Mutating a helical minibinder against the phosphohistidine phosphatase SixA

The binder covered a patch of loops and short stretches of helix on SixA, a phosphohistidine phosphatase from Spongiibacteraceae. This surface offered leucine, alanine, glycine, cysteine and tyrosine, along with acidic side chains and arginines. All structures and binding effects described here were predicted by computation, not measured.

Target sequence: MKVVVIRHGEAETNAVSDQARNLTDYGRAQAGLAGECLRRWSIEFDQVWVSPYLRTIQTADAVLQAFQGISIHREETSLLTPDAPAEKVVDRIAEIPDCNLLIVSHQPLVSGLVGIFEYADPRRGPPMSPASMVLLTAETILAGCCRLEWTKHAPYEHQS

Starting binder, 85 residues: SKKDDEEEEGETPEEKKARKARYKKRLSKILKKAHKEAEKTPDPAKLYKKLLKEAAEEFSPSSMLLIAERLAIIIAATVAERNAQ

In silico complex, binder last:
Amino acid sequence: MKVVVIRHGEAETNAVSDQARNLTDYGRAQAGLAGECLRRWSIEFDQVWVSPYLRTIQTADAVLQAFQGISIHREETSLLTPDAPAEKVVDRIAEIPDCNLLIVSHQPLVSGLVGIFEYADPRRGPPMSPASMVLLTAETILAGCCRLEWTKHAPYEHQS
Amino acid sequence: SKKDDEEEEGETPEEKKARKARYKKRLSKILKKAHKEAEKTPDPAKLYKKLLKEAAEEFSPSSMLLIAERLAIIIAATVAERNAQ
Repeated sequence: MKVVVIRHGEAETNAVSDQARNLTDYGRAQAGLAGECLRRWSIEFDQVWVSPYLRTIQTADAVLQAFQGISIHREETSLLTPDAPAEKVVDRIAEIPDCNLLIVSHQPLVSGLVGIFEYADPRRGPPMSPASMVLLTAETILAGCCRLEWTKHAPYEHQS
Repeated sequence: SKKDDEEEEGETPEEKKARKARYKKRLSKILKKAHKEAEKTPDPAKLYKKLLKEAAEEFSPSSMLLIAERLAIIIAATVAERNAQ
């Protein structure tokens, strides 16, 4: 199974609230390119989980443009908000049938999730810039059960 | 009796879901335990052997290759980080 963890694209600094911050035009382009790359690399998803914040919704929308015509269950969840505990996300994943999963969320949670997936330690995740994404593979997606395949930063190509 | 990582004949979908939930809970528990105990163990090799023995009581041989790999990686990484601090 595969899990991809994406931090939302570049976002505006000003809004009526943090939840209402939009992606910048560059942030939308980052997310669109992420989706195109994932499709080109033949990485597909059964489910997409996204934070209810506008910038993460917009990121998920842009990524999923590359997956039009493919049946994907999409879920908005407060488990993925910026201050959410990473352990709760892992516990919730353990309650669903095994699937290929895309997670769209915020720093620091996205680094914490990667750290928990790979090492059972939220402190050991990689740094993640806007629209950074991580691929992990596992027999089942649980704490300490996943192998980190790569970390990629926009524009994703030619990373060494 | 069979272990939670093995399918049972005649399982209903509800029974299979419950069995897989128990399997995931047990696997998560031992991997989290590996991290927690590796933060303080004076003897990582002894910890590894202990946890392998515990896992063999709960999981079938088909799962033990994966579990052995994950335990080794978690223990080694945790000890290395601990020693660097």

The binder met SixA with its first and third helices. Each design was made from the best one so far, called the reference, and compared with it.

Design 1 combined K to L at position 24 with H to L at position 35, both in the first helix. K24 had touched the target's A94 and L142, hydrogen-bonded to the I96 backbone and formed a salt bridge with D98, while H35 had rested on A120 and D121. The pair was predicted to be severely damaging. No reliable bound arrangement emerged. Leucine cannot replace lysine's polar interactions, a plausible cause, though either mutation could have contributed.

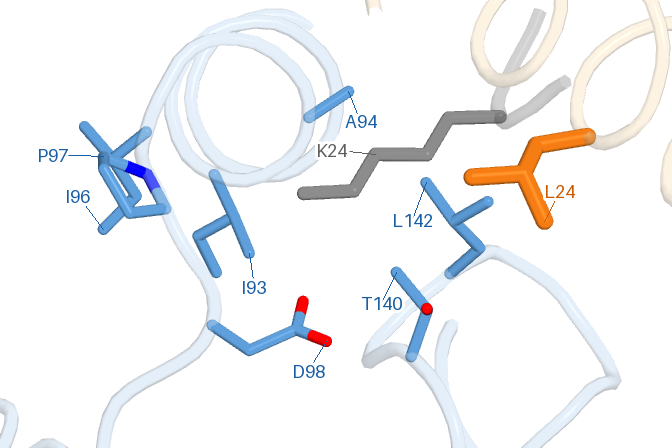
K to L at position 24, with the old side chain gray, the new one orange and target residues, including A94, I96, D98 and L142, blue. Throughout, dashed lines are the polar contacts of just the one model drawn; the discussion ignores those that don't recur across predictions.

Design 2 changed H to A at position 35, removing the ring that lay against the target's A120 and D121. It was a better predicted binder and became the reference. Alanine kept only the A120 contact. Elsewhere, binder L27 reached C145 and binder L66 eased away from E139. The site probably suited a small side chain that stopped short of the aspartate.

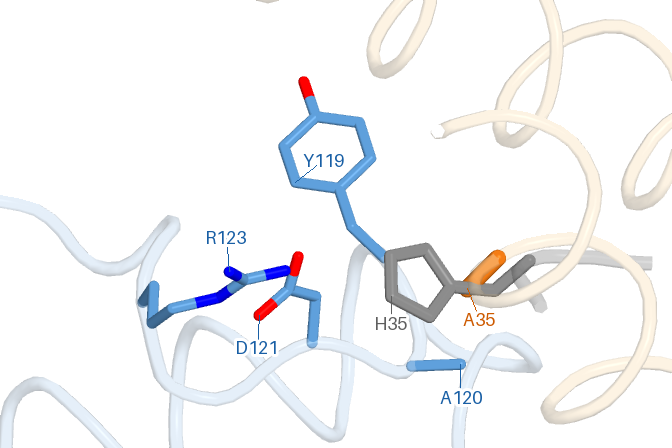
H to A at position 35, beside target Y119, A120, D121 and R123.

Design 3 carried S to D at position 28 in the first helix and I to Y at position 73 in the third. The serine had grazed the target's A143, and the isoleucine had leaned on Y119. Binding was predicted to weaken greatly. D28 only brushed V90 and A143, whereas Y73 touched E118 and Y119 and hydrogen-bonded to E118. Binder R70 also came near target R147, so charge repulsion may have offset the added bond.

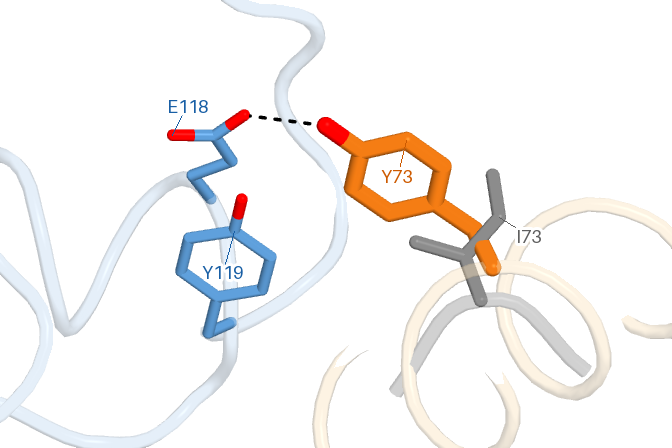
I to Y at position 73, with target E118 and Y119.

In design 4 the mutation was L to F at position 66, a third-helix residue that scarcely reached the target's E139. This was predicted to be advantageous, and it was carried forward. The phenylalanine settled against C145, which binder R70 no longer rested on. The larger ring probably supplied a good nonpolar partner for the cysteine.

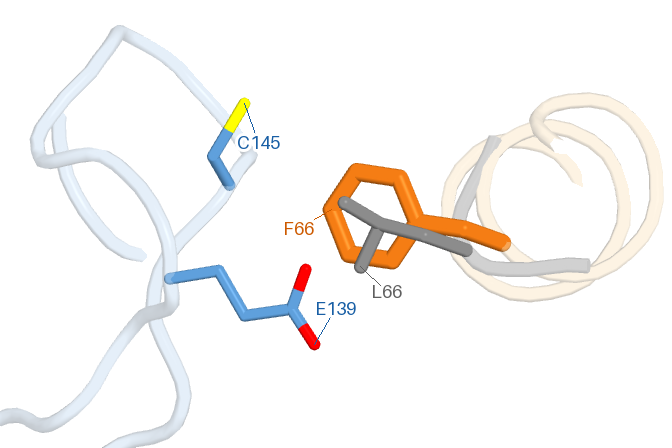
L to F at position 66, with target E139 and C145.

Design 5 changed I to W at position 74, where the third helix sat against the target's Y119 and G144. The result was a poorer predicted binder. Tryptophan instead touched A143 and hydrogen-bonded to its backbone, and the binder shifted. Its K24 gained contacts, but L27, L31 and K32 lost theirs with C145, G144 and A143, respectively. The bulky ring seemed to fit only by displacing the binder.

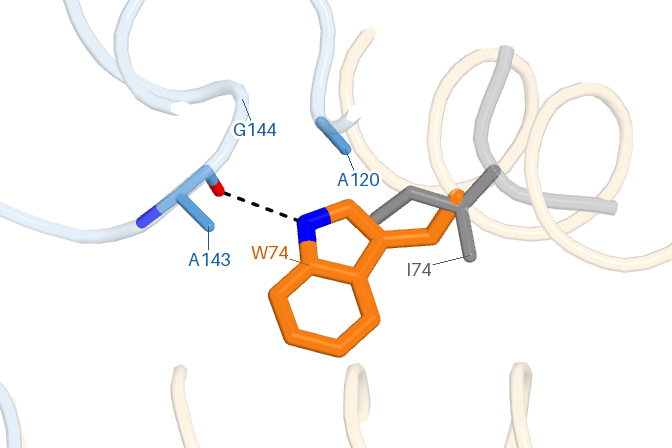
I to W at position 74 near target A120, A143 and G144, with the old binder laid onto the new pose.

Design 6 introduced A to L at position 35, where alanine touched only the target's A120. The mutation was predicted to weaken binding. Leucine reached D121, as histidine had. Binder E39 and E81 lost their interactions with R124, K32 left A143, and R70 regained C145 but neared the like-charged R147. Extra bulk at position 35 apparently disturbed the surrounding interface.

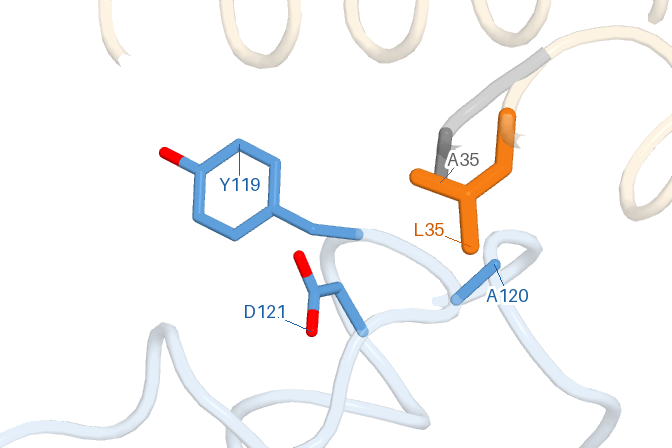
A to L at position 35, beside target Y119, A120 and D121.

Design 7 paired I to T at position 73 with I to E at position 74. Both isoleucines had lain against the target's Y119, and I74 also against G144. This was a far poorer predicted binder, and it could not be placed on the target with confidence. Polar side chains probably stripped the tyrosine of its nonpolar cover, although their separate effects were unresolved.

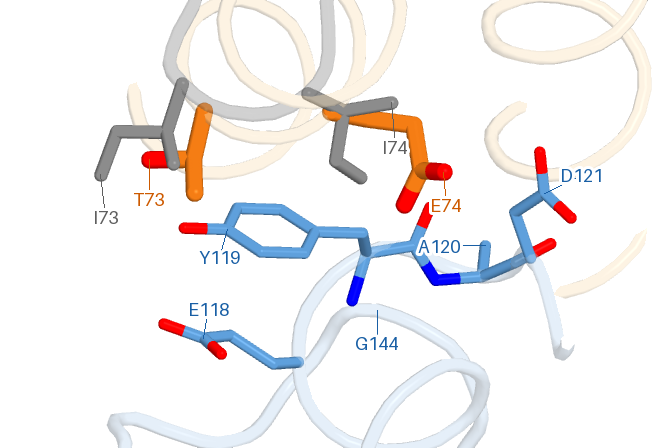
I to E at position 74 and I to T at position 73, laid onto the earlier pose near target E118, Y119 and G144.

Design 8 made the mutations E to Y at position 39 and F to I at position 66. E39, in the first helix, had formed salt bridges with the target's R123 and R124 while lying near the like-charged D121, and F66 had covered C145. Together they were predicted to be damaging. Y39 found no lasting partner, I66 merely skimmed E139, and binder I73 lost Y119, though R70 returned to C145. Losing the salt bridges, the ring or both could explain the result.

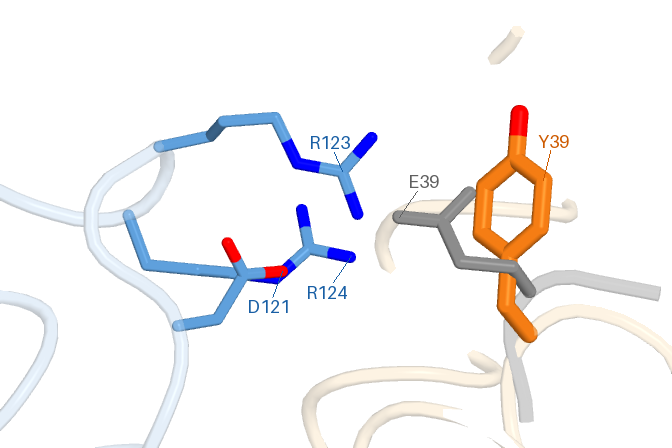
E to Y at position 39, with target D121, R123 and R124.

Design 9 changed A to E at position 35 and I to E at position 73, residues that had touched the target's A120 and Y119, respectively. Binding was predicted to weaken sharply. E35 held no stable contact, and E73 only grazed E118, Y119 and G144. The binder shifted, gaining contacts through K24 and S28 but losing others along target A143 to C145. Acidic side chains were probably ill suited to nonpolar sites near the target's E118 and D121.

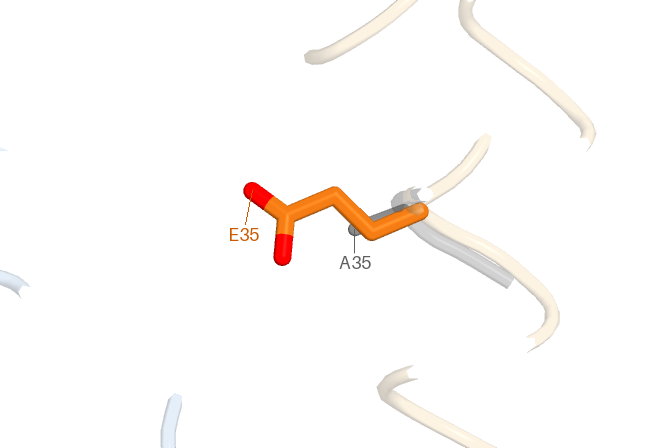
A to E at position 35, with the old binder laid onto the new pose.

Design 10 had a single mutation, L to Y at position 27, where the first helix nestled against the target's L142 and C145. It was predicted to be highly damaging. With no dependable pose, there were no new contacts to explain why. Tyrosine may have been too large or too polar for this spot.

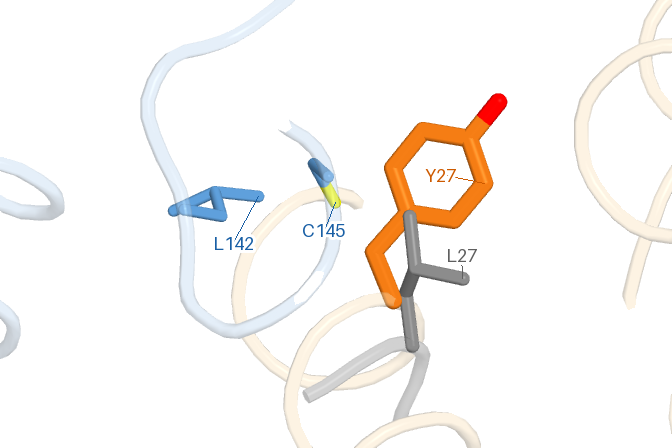
L to Y at position 27, with target L142 and C145.

Design 11 joined L to M at position 31 with A to G at position 55. L31, in the first helix, had touched the target's G144, while A55, in the second, had no persistent target contact. The combination was predicted to strengthen binding, and both mutations entered the reference. Methionine spread across A143, G144 and C145, and G55 stayed out of the interface. A longer, flexible side chain may have followed the loop more closely, but this design alone could not assign the credit.

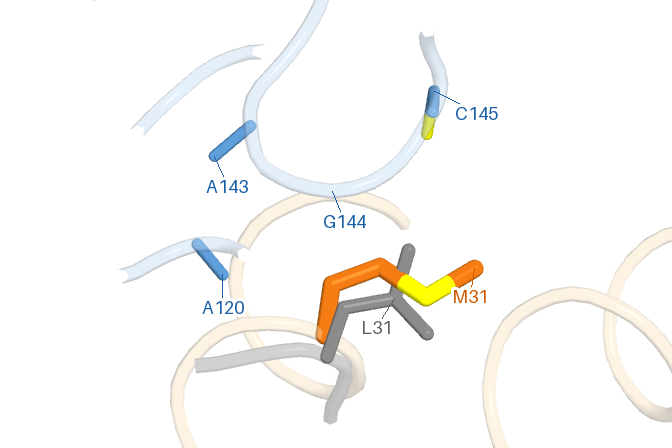
L to M at position 31, with target A120, A143, G144 and C145.

Design 12 changed S to Q at position 28, which lay just within reach of the target's L142 and A143. The mutation was predicted to be tolerated, with essentially no change, and was not kept. Glutamine pressed against both residues and hydrogen-bonded to the A143 backbone, but binder M31 lost A143. The gain and loss may have cancelled.

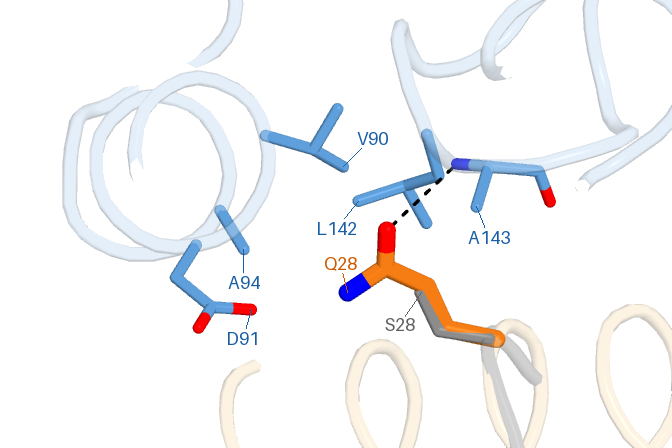
S to Q at position 28, with target residues including V90, L142 and A143.

Design 13 introduced E to Y at position 81, a third-helix residue resting against the target's R124. Predicted binding was about the same, so the reference stood. Tyrosine lay against R124 as well, suggesting that this contact did not require a negative charge.

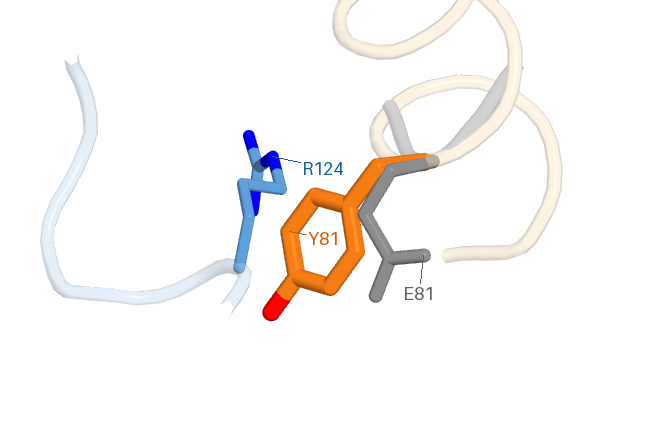
E to Y at position 81, with target R124.

In design 14 the mutation was I to Y at position 74, replacing the side chain that met the target's Y119 and G144. The outcome was a much poorer predicted binder, with no trustworthy placement on SixA. Taken with the tryptophan result, this suggested too little room for an aromatic ring.

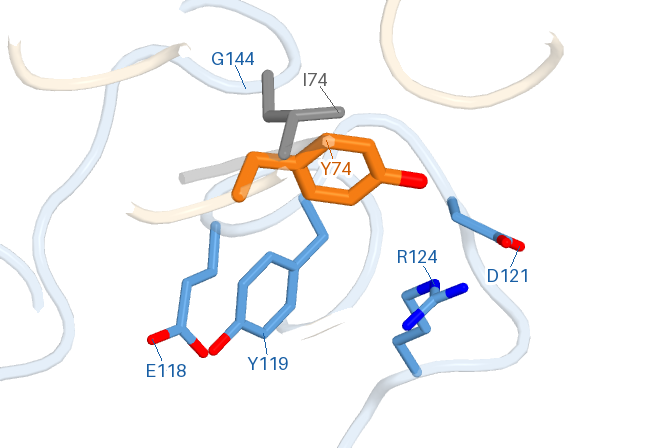
I to Y at position 74, with target E118, Y119, D121, R124 and G144.

Design 15 combined M to Q at position 31 with F to E at position 66. The methionine had spanned the target's A143 to C145, and the phenylalanine had also touched C145. The mutations were predicted to be very damaging. The binder adopted a different pose, with Q31 faintly touching target Y26 and E66 lacking a steady partner. The loop probably needed nonpolar cover from one or both positions.

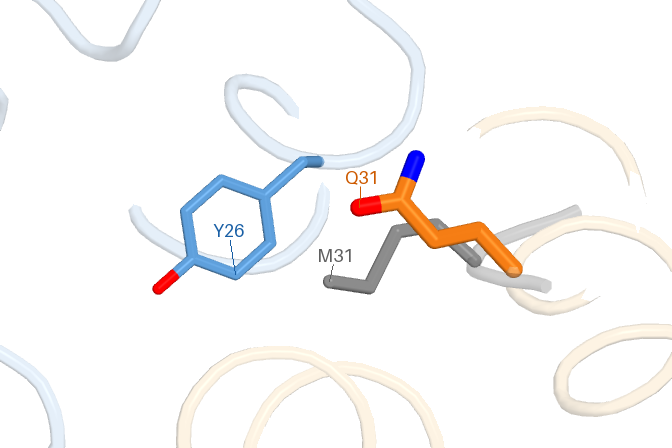
M to Q at position 31 near target Y26, with the old binder laid onto the new pose.

Design 16 changed M to L at position 31, where methionine lay along the target's A143, G144 and C145, and left binder G55 in place. The reversal was predicted to weaken binding. Leucine held G144 and C145 but missed A143, and binder K24 lost its contact with A94 and its hydrogen bonds to the A94 and I96 backbones. This isolated a benefit from methionine, perhaps owing to its longer reach.

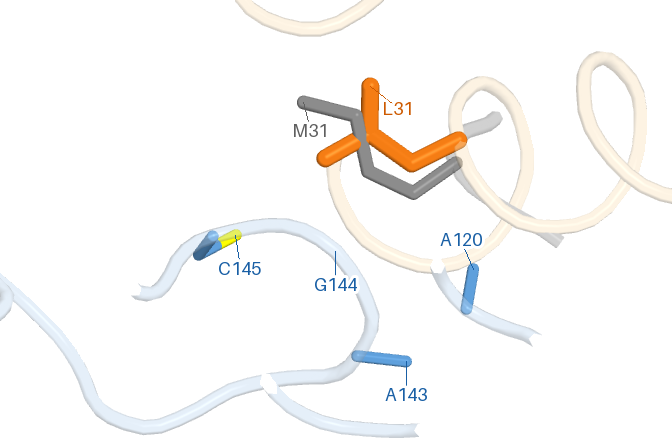
M to L at position 31, with target A120, A143, G144 and C145.

The best design overall was design 11, a far better predicted binder than the start, with a confidently modelled interface. It carried L to M at position 31, H to A at position 35, A to G at position 55 and L to F at position 66. The glycine had no demonstrated benefit of its own.

Final binder sequence: SKKDDEEEEGETPEEKKARKARYKKRLSKIMKKAAKEAEKTPDPAKLYKKLLKEGAEEFSPSSMLFIAERLAIIIAATVAERNAQ

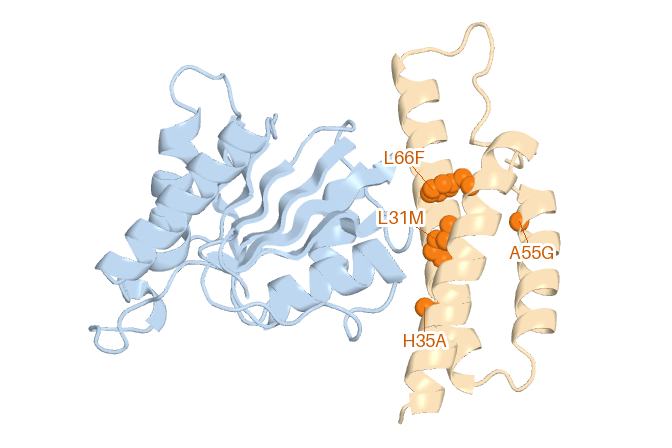
The whole final complex, with the target pale blue, the binder pale orange and the side chains that differ from the start as orange spheres.

The predictions favored closely fitted nonpolar side chains over the target's L142 to C145 loop and Y119. On the binder, that meant leucine at 27, flexible methionine at 31 and phenylalanine at 66 around C145, isoleucines at 73 and 74 against Y119, and a small alanine at 35 against A120. Polar contacts surrounded this core: binder K24 with D98 and nearby backbone, E39 with R123 and R124, and R70 with the backbone of E118, G144 and C146. None of these polar residues was mutated alone, so their individual worth remained uncertain. Binder positions 28 and 81 accepted glutamine and tyrosine, respectively, without gain.

The predictions disfavored aromatic rings at binder positions 27 and 74, larger residues at 35, and paired mutations that put acidic or polar groups into the nonpolar core. New hydrogen bonds brought no predicted advantage in designs that also gave up existing packing or drew like charges together.